A protein surface that sets helical leucines and a methionine beside charged side chains and a β-strand poses a mixed chemical problem: a binder must cover the hydrocarbon without leaving polar groups buried and unpaired. The target here is a STAS/SEC14 domain-containing protein from Actinomycetota, and the binder is a nanobody. All structures and outcomes are model predictions, and none has been tested by experiment.

Target sequence: MAVEVETVGPAQLEWDTGQRRGVLRFVEHGRGGRVEAERLVRRLQGWVGDSAVPYDFLVDCSEIVDVDASWRAIWGEHFRADRDHATLAWFNANPRIQLIVLMFIKGTGVTGQAFATEDEARDWLSGQRVPS

Starting nanobody: QVQLQESGGGLVQAGDSLRLSCAASGRTISDDIVGWFRQAPGKEREFVAASGSQIVYLDSVKGRFTISRNNAKNTVYLQMNSLKPEDTAVYYCVAILKPPGGSGLFDPDNFYWGQGTQVTVSS

Predicted structure:
Amino acid sequence: MAVEVETVGPAQLEWDTGQRRGVLRFVEHGRGGRVEAERLVRRLQGWVGDSAVPYDFLVDCSEIVDVDASWRAIWGEHFRADRDHATLAWFNANPRIQLIVLMFIKGTGVTGQAFATEDEARDWLSGQRVPS
Amino acid sequence: QVQLQESGGGLVQAGDSLRLSCAASGRTISDDIVGWFRQAPGKEREFVAASGSQIVYLDSVKGRFTISRNNAKNTVYLQMNSLKPEDTAVYYCVAILKPPGGSGLFDPDNFYWGQGTQVTVSS
């Protein structure tokens, strides 16, 4: 039961190996660009391993100030490839982020939702994992 | 079926004002997230303003642009004051309709764009 952490510039990615859950946060003011996205995506891919095994992914939007087109494209390519196995939830999402997130979900085909609060996002993800 | 129709674009001088309108049809949008994006030639589409649980603006337009709505007309507005040449773009209205049931289930088919209206600001 290990939590792994990778920090690149202002962005931090946590991975809970037992729950197969990633959490992306911005831990300082700054800008997410190509270098940060490439390194974080490579790290996430190493933790996820076999892409056929489901995982979920949380994004904390409380400190997100700006991410550039390269960041969006790199994460978009990753989640498009993993769209059948990844489930995403954004939280602390203001209306700007909600618009951007829905465009991302539509463009990648990944299963995902945006929420005002972390509790709502985590509850939704738990519901996605409940066996029928 | 929801349709969004923008109007109010045109050619103006720097320092002038314009008011863009976005008339929605097919459904009431009073509880939905609405917003404006813009796209200048050769650039990617850029967020301008959104209204939902709160109002959010692009930093470079804060204090100059105001998003508002008239629920009786099912219409969203963007009042643009103190226009600059760098505001030149096609402006698009967008809306995300409130998900049924409130479970946080956004449906990509409930995201709508208008056709765009050109704003040109000359020096």

Numbering is sequential along each chain and follows no antibody scheme. Edits always refer to the binder, and each mutant is compared with the template, the best design up to that point.

The first mutant is Q54E/V56N/K98V/F111L. In CDR2, Gln54 rests on target Pro95 and Val56 on target Asn94 and Arg96. In CDR3, Lys98 has no steady contact, while Phe111 covers target Leu99, Leu102 and Met103. If these edits are made, predicted binding improves, and the mutant becomes the template. Asn56 adds a hydrogen bond to the target's Arg96 backbone, Leu111 trades Leu99 for Lys106, Glu54 stays on Pro95, and Val98 makes no steady contact. Binder Gly104 and Phe106 also gain backbone-to-backbone hydrogen bonds with target Ala116 and Ala114. This polar pairing may explain the gain, although no edit is isolated.

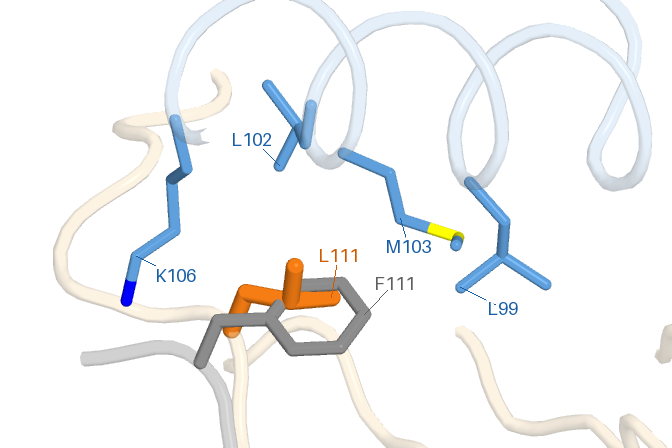
F111L beside target Leu99, Leu102, Met103 and Lys106, with the old side chain gray, the new one orange and target residues blue. Throughout, dashed lines are the polar contacts of just the one model drawn; some don't hold up in repeat predictions, and the text doesn't count them.

In A50Y/P108A, the original CDR2 alanine touches target Pro95, and the CDR3 proline lies against target Leu102, Ile105 and Lys106. This mutant is predicted to underperform the template by a wide margin. No reliable binding arrangement emerges. Tyrosine may crowd Pro95, or alanine may loosen a loop that proline holds against the helix.

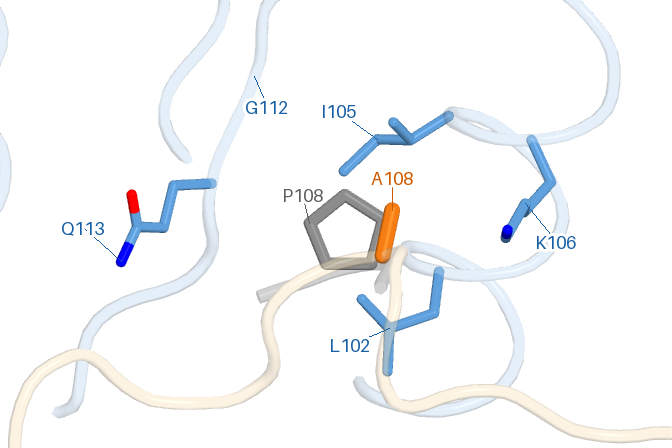
P108A with target Leu102, Ile105 and Lys106.

I33V/G52L/L105K/P108V alters all three CDRs. Ile33 contacts target Pro95 and Gln98, Gly52 grazes Pro95, Leu105 lies on target Gln113 and Phe115, and Pro108 sits as before. The model indicates severely impaired binding. The complex is again too uncertain to interpret. Loss of Pro108 is shared with the preceding mutant, but added bulk near target Pro95 is too.

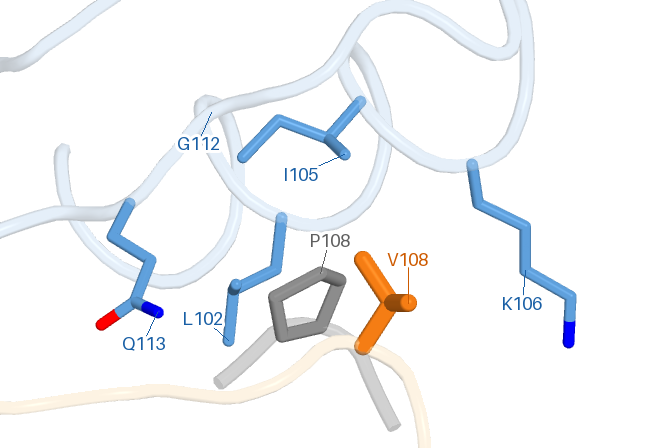
P108V with target Leu102, Ile105 and Lys106.

I55T/P100S replaces a CDR2 isoleucine and a CDR3 proline, neither in steady contact with the target. This mutant performs better than the template in prediction and takes its place. The new residues also lack steady contacts, so the interface offers no explanation; an effect on loop conformation is possible.

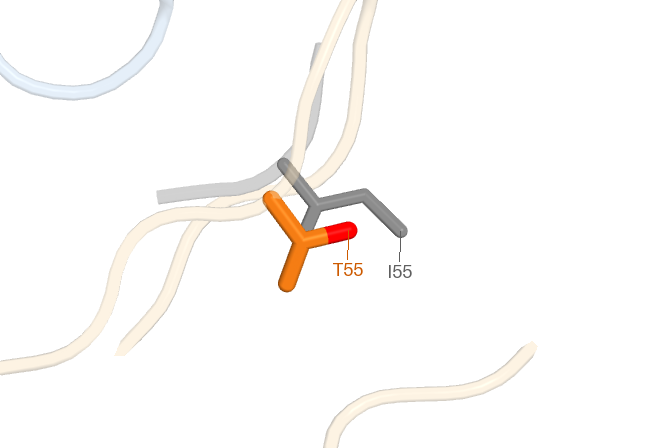
I55T, with no target residue near enough to draw.

Y57D/L105V changes Tyr57, whose CDR2 backbone hydrogen-bonds to target Arg96, and Leu105, which rests on target Gln113 and Phe115. The edits are expected to render the binder far less potent. Asp57 has no steady contact, and Val105 retains only Phe115. Binder Asn56 also loses its hold on Arg96, and Glu54 leaves Pro95, suggesting that CDR2 as a whole is dislodged.

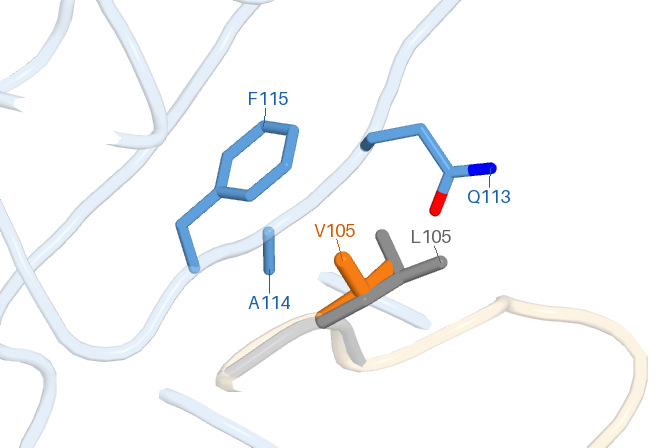
L105V with target Gln113, Ala114 and Phe115.

L105N changes the same leucine over target Gln113 and Phe115, this time alone. Following this edit, the modelled complex is about equally stable, and the template stays. Asn105 keeps only Phe115, and binder Phe106 loses its contact with target Ala116. The Gln113 contact thus seems dispensable, which points toward Y57D as the likelier cause of the preceding loss.

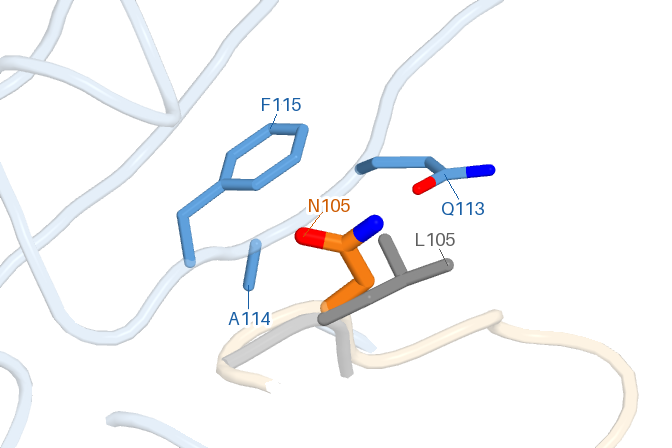
L105N with target Gln113, Ala114 and Phe115.

V94D replaces a valine at the base of CDR3 that sits against target Leu99. If this edit is made, predicted binding is much poorer. Asp94 only brushes Leu99 and Met103. New framework contacts, including binder Phe37 with target Ile100 and binder Arg45 with target Arg72 and Met103, do not compensate. The likely cost is stripping water from a carboxylate among hydrophobic side chains that offer it no partner.

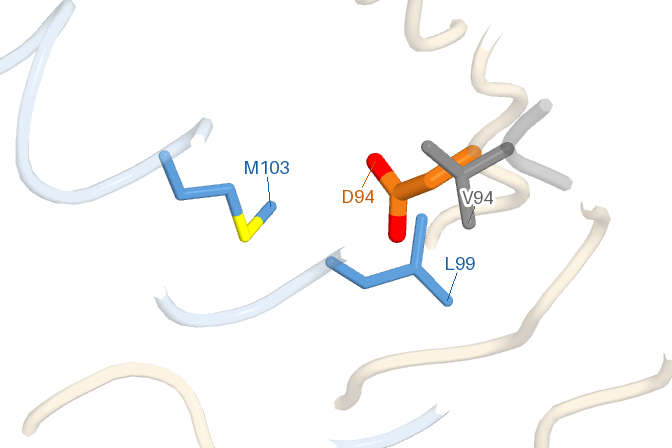
V94D with target Leu99 and Met103.

A50W/E54Y changes two CDR2 residues that both touch target Pro95. The binder carrying this pair falls far short of the template in predicted binding. The model cannot place it with confidence. Two aromatic rings may need more room than exists around Pro95, consistent with the earlier mutant containing A50Y.

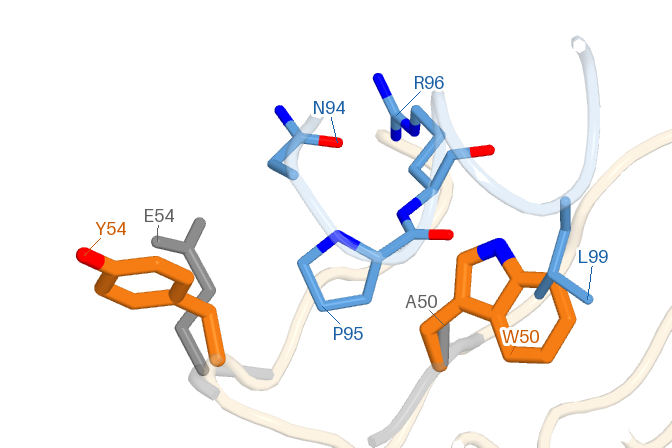
E54Y and A50W, laid onto the earlier design's pose, near target Asn94, Pro95, Arg96 and Leu99.

N56S/F106V/D109I/L111S involves Asn56, hydrogen-bonded to target Arg96, and three CDR3 residues. Phe106 spans target Gln98, Leu102 and Ala114 through Ala116, Asp109 forms a salt bridge with target Lys106, and Leu111 covers target Leu102, Met103 and Lys106. The computed result is greatly impaired binding. The Asn56 hydrogen bond and the salt bridge disappear, Val106 no longer reaches Phe115 or Ala116, and Ser111 keeps only Leu102. Binder Gly104 also loses its backbone bond to Ala116. Thinner packing and lost polar pairs probably share the blame.

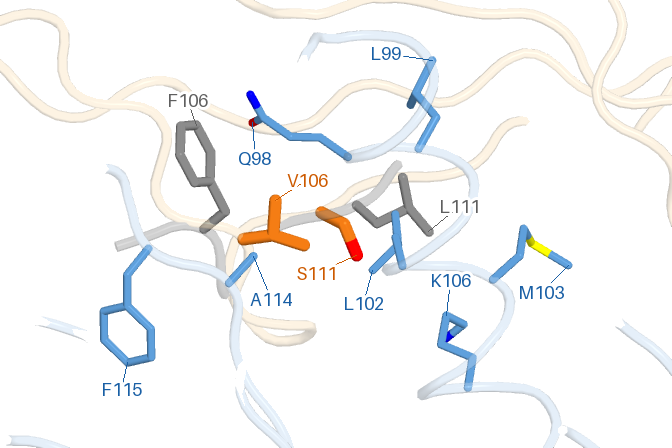
F106V and L111S with target Gln98, Leu102, Met103, Lys106, Ala114 and Phe115.

L58A shortens a CDR2 leucine that only skims target Arg96. Against the target, this mutant is predicted to perform better, and it becomes the template. Ala58 is just as marginally engaged, so the contacts do not account for the gain.

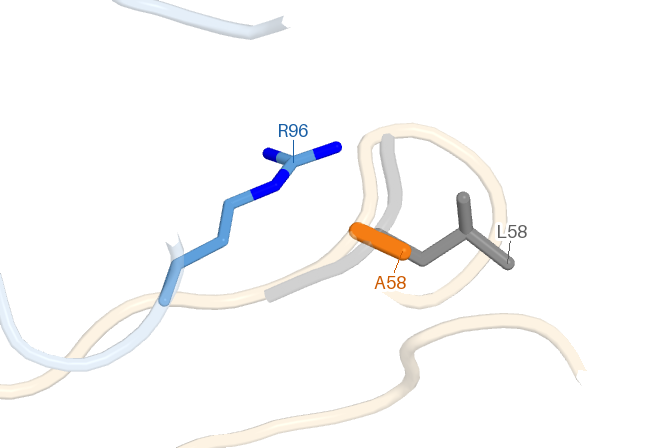
L58A with target Arg96.

A50T/L105H revisits the alanine on target Pro95 and the leucine on target Gln113 and Phe115. The pair is expected to make the binder much less potent. Thr50 extends to target Leu99 and His105 keeps both of the leucine's partners, but the salt bridge from binder Asp109 to target Lys106 is lost. Since position 105 tolerates asparagine, crowding by the branched threonine is plausible, though histidine is not ruled out.

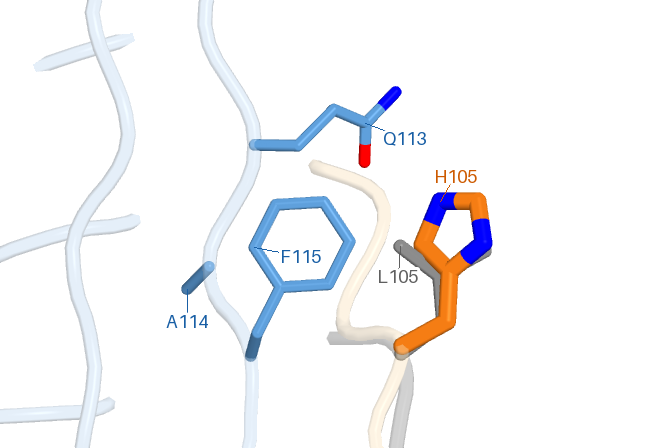
L105H with target Gln113, Ala114 and Phe115.

G35N/E54L replaces a CDR1 glycine in faint contact with target Leu99 and the glutamate on target Pro95. Following these edits, the modelled complex is far less stable. No dependable pose is found. Asparagine may intrude on the space Leu99 occupies, but the contribution of binder Leu54 cannot be separated.

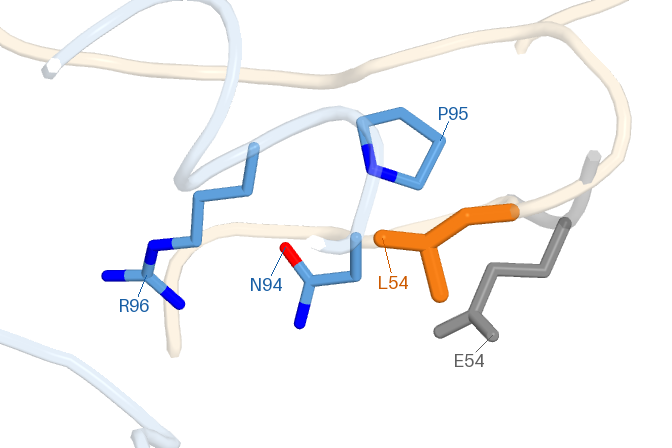
E54L, laid onto the earlier design's pose, near target Asn94, Pro95 and Arg96.

In S53W/N56V/I96A/F106Y, the original Ser53 grazes target Pro95 and Asn56 bonds to target Arg96. Binder Ile96 contacts target Gln98, Leu99 and Leu102, and Phe106 bridges the target's helix and strand. If these edits are made, binding is predicted to be poorer. Trp53 gains packing on Asn94 and Pro95, and binder Glu44 pairs with target Arg72. However, Val56 lacks the hydrogen bond, Ala96 scarcely reaches the leucines, and Tyr106 loses Phe115 and Ala116. These losses apparently outweigh the peripheral gains.

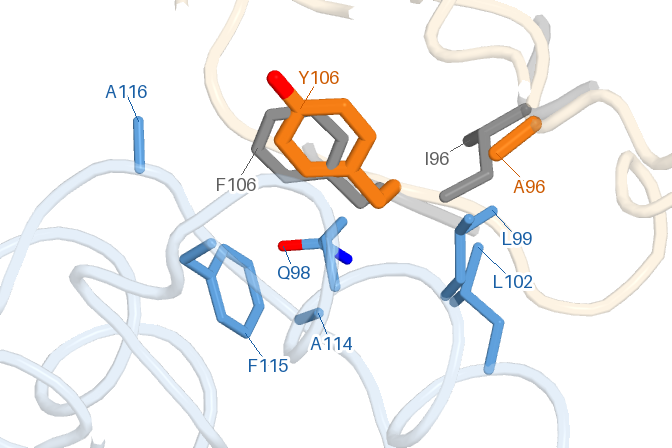
F106Y and I96A with target Gln98, Leu99, Leu102, Ala114, Phe115 and Ala116.

D31N neutralizes a CDR1 aspartate that has no steady target contact. This mutant roughly matches the template in predicted binding and is not carried forward. Asn31 is likewise unengaged, so the charge seems unimportant, and a contact gained between binder Leu111 and target Lys106 brings no evident benefit.

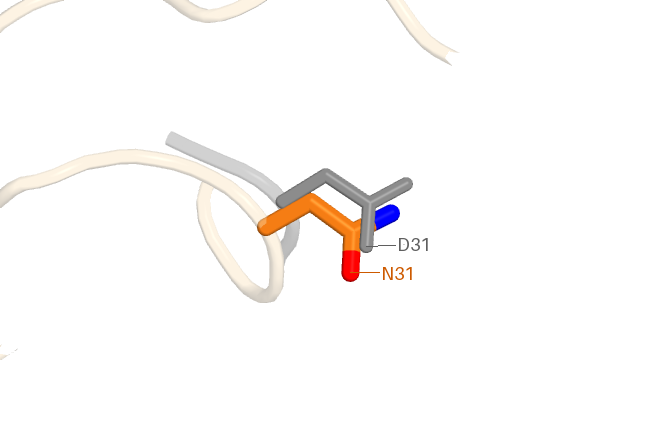
D31N, with no target residue in range.

T28S removes a methyl group from a CDR1 residue without a steady partner on the target. The model indicates essentially unaltered binding, and the template stands. Ser28 remains outside the interface, which probably explains the indifference.

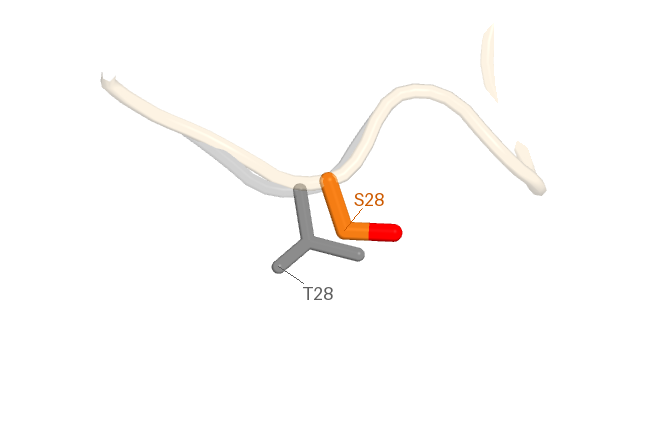
T28S, with no target residue close enough to appear.

The best design overall carries Q54E/I55T/V56N/L58A/K98V/P100S/F111L. It is predicted to bind far better than the starting nanobody, and its interface is modelled with confidence.

Final nanobody: QVQLQESGGGLVQAGDSLRLSCAASGRTISDDIVGWFRQAPGKEREFVAASGSETNYADSVKGRFTISRNNAKNTVYLQMNSLKPEDTAVYYCVAILVPSGGSGLFDPDNLYWGQGTQVTVSS

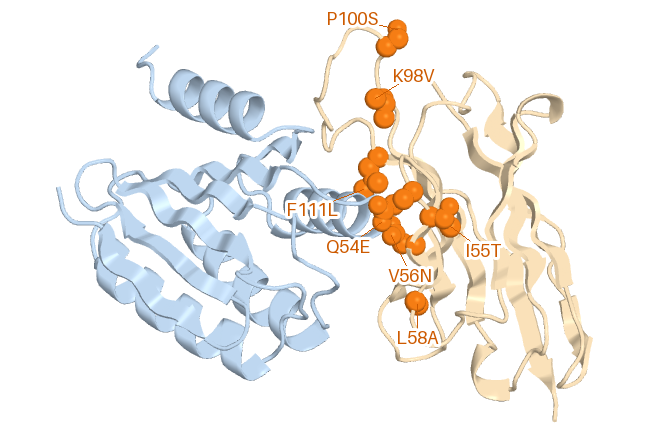
The whole final complex, with the target pale blue, the binder pale orange and side chains that differ from the start as orange spheres.

The predictions favor a nonpolar cover for the target's Leu99, Leu102 and Met103, supplied by binder Ile33, Val94, Ile96, Phe106, Pro108 and Leu111 together with framework Phe37 and Trp113. Around it, they favor matched polar groups: binder Asn56 at the Arg96 backbone, the Gly104 and Phe106 backbones at Ala116 and Ala114, Asp109 at Lys106, and Asp59 at Arg31. Retaining Tyr57 and keeping binder positions 35, 50 and 52 small also appear prudent, although this evidence comes from combined edits. Position 105 accepts asparagine, position 58 prefers alanine to leucine, and positions 28 and 31 tolerate conservative changes. The clearest thing to avoid is a negative charge at binder position 94. Mutants that put large side chains at positions 50 or 54, replace Pro108 or trim the hydrophobic CDR3 residues at 96 or 106 are also disfavored.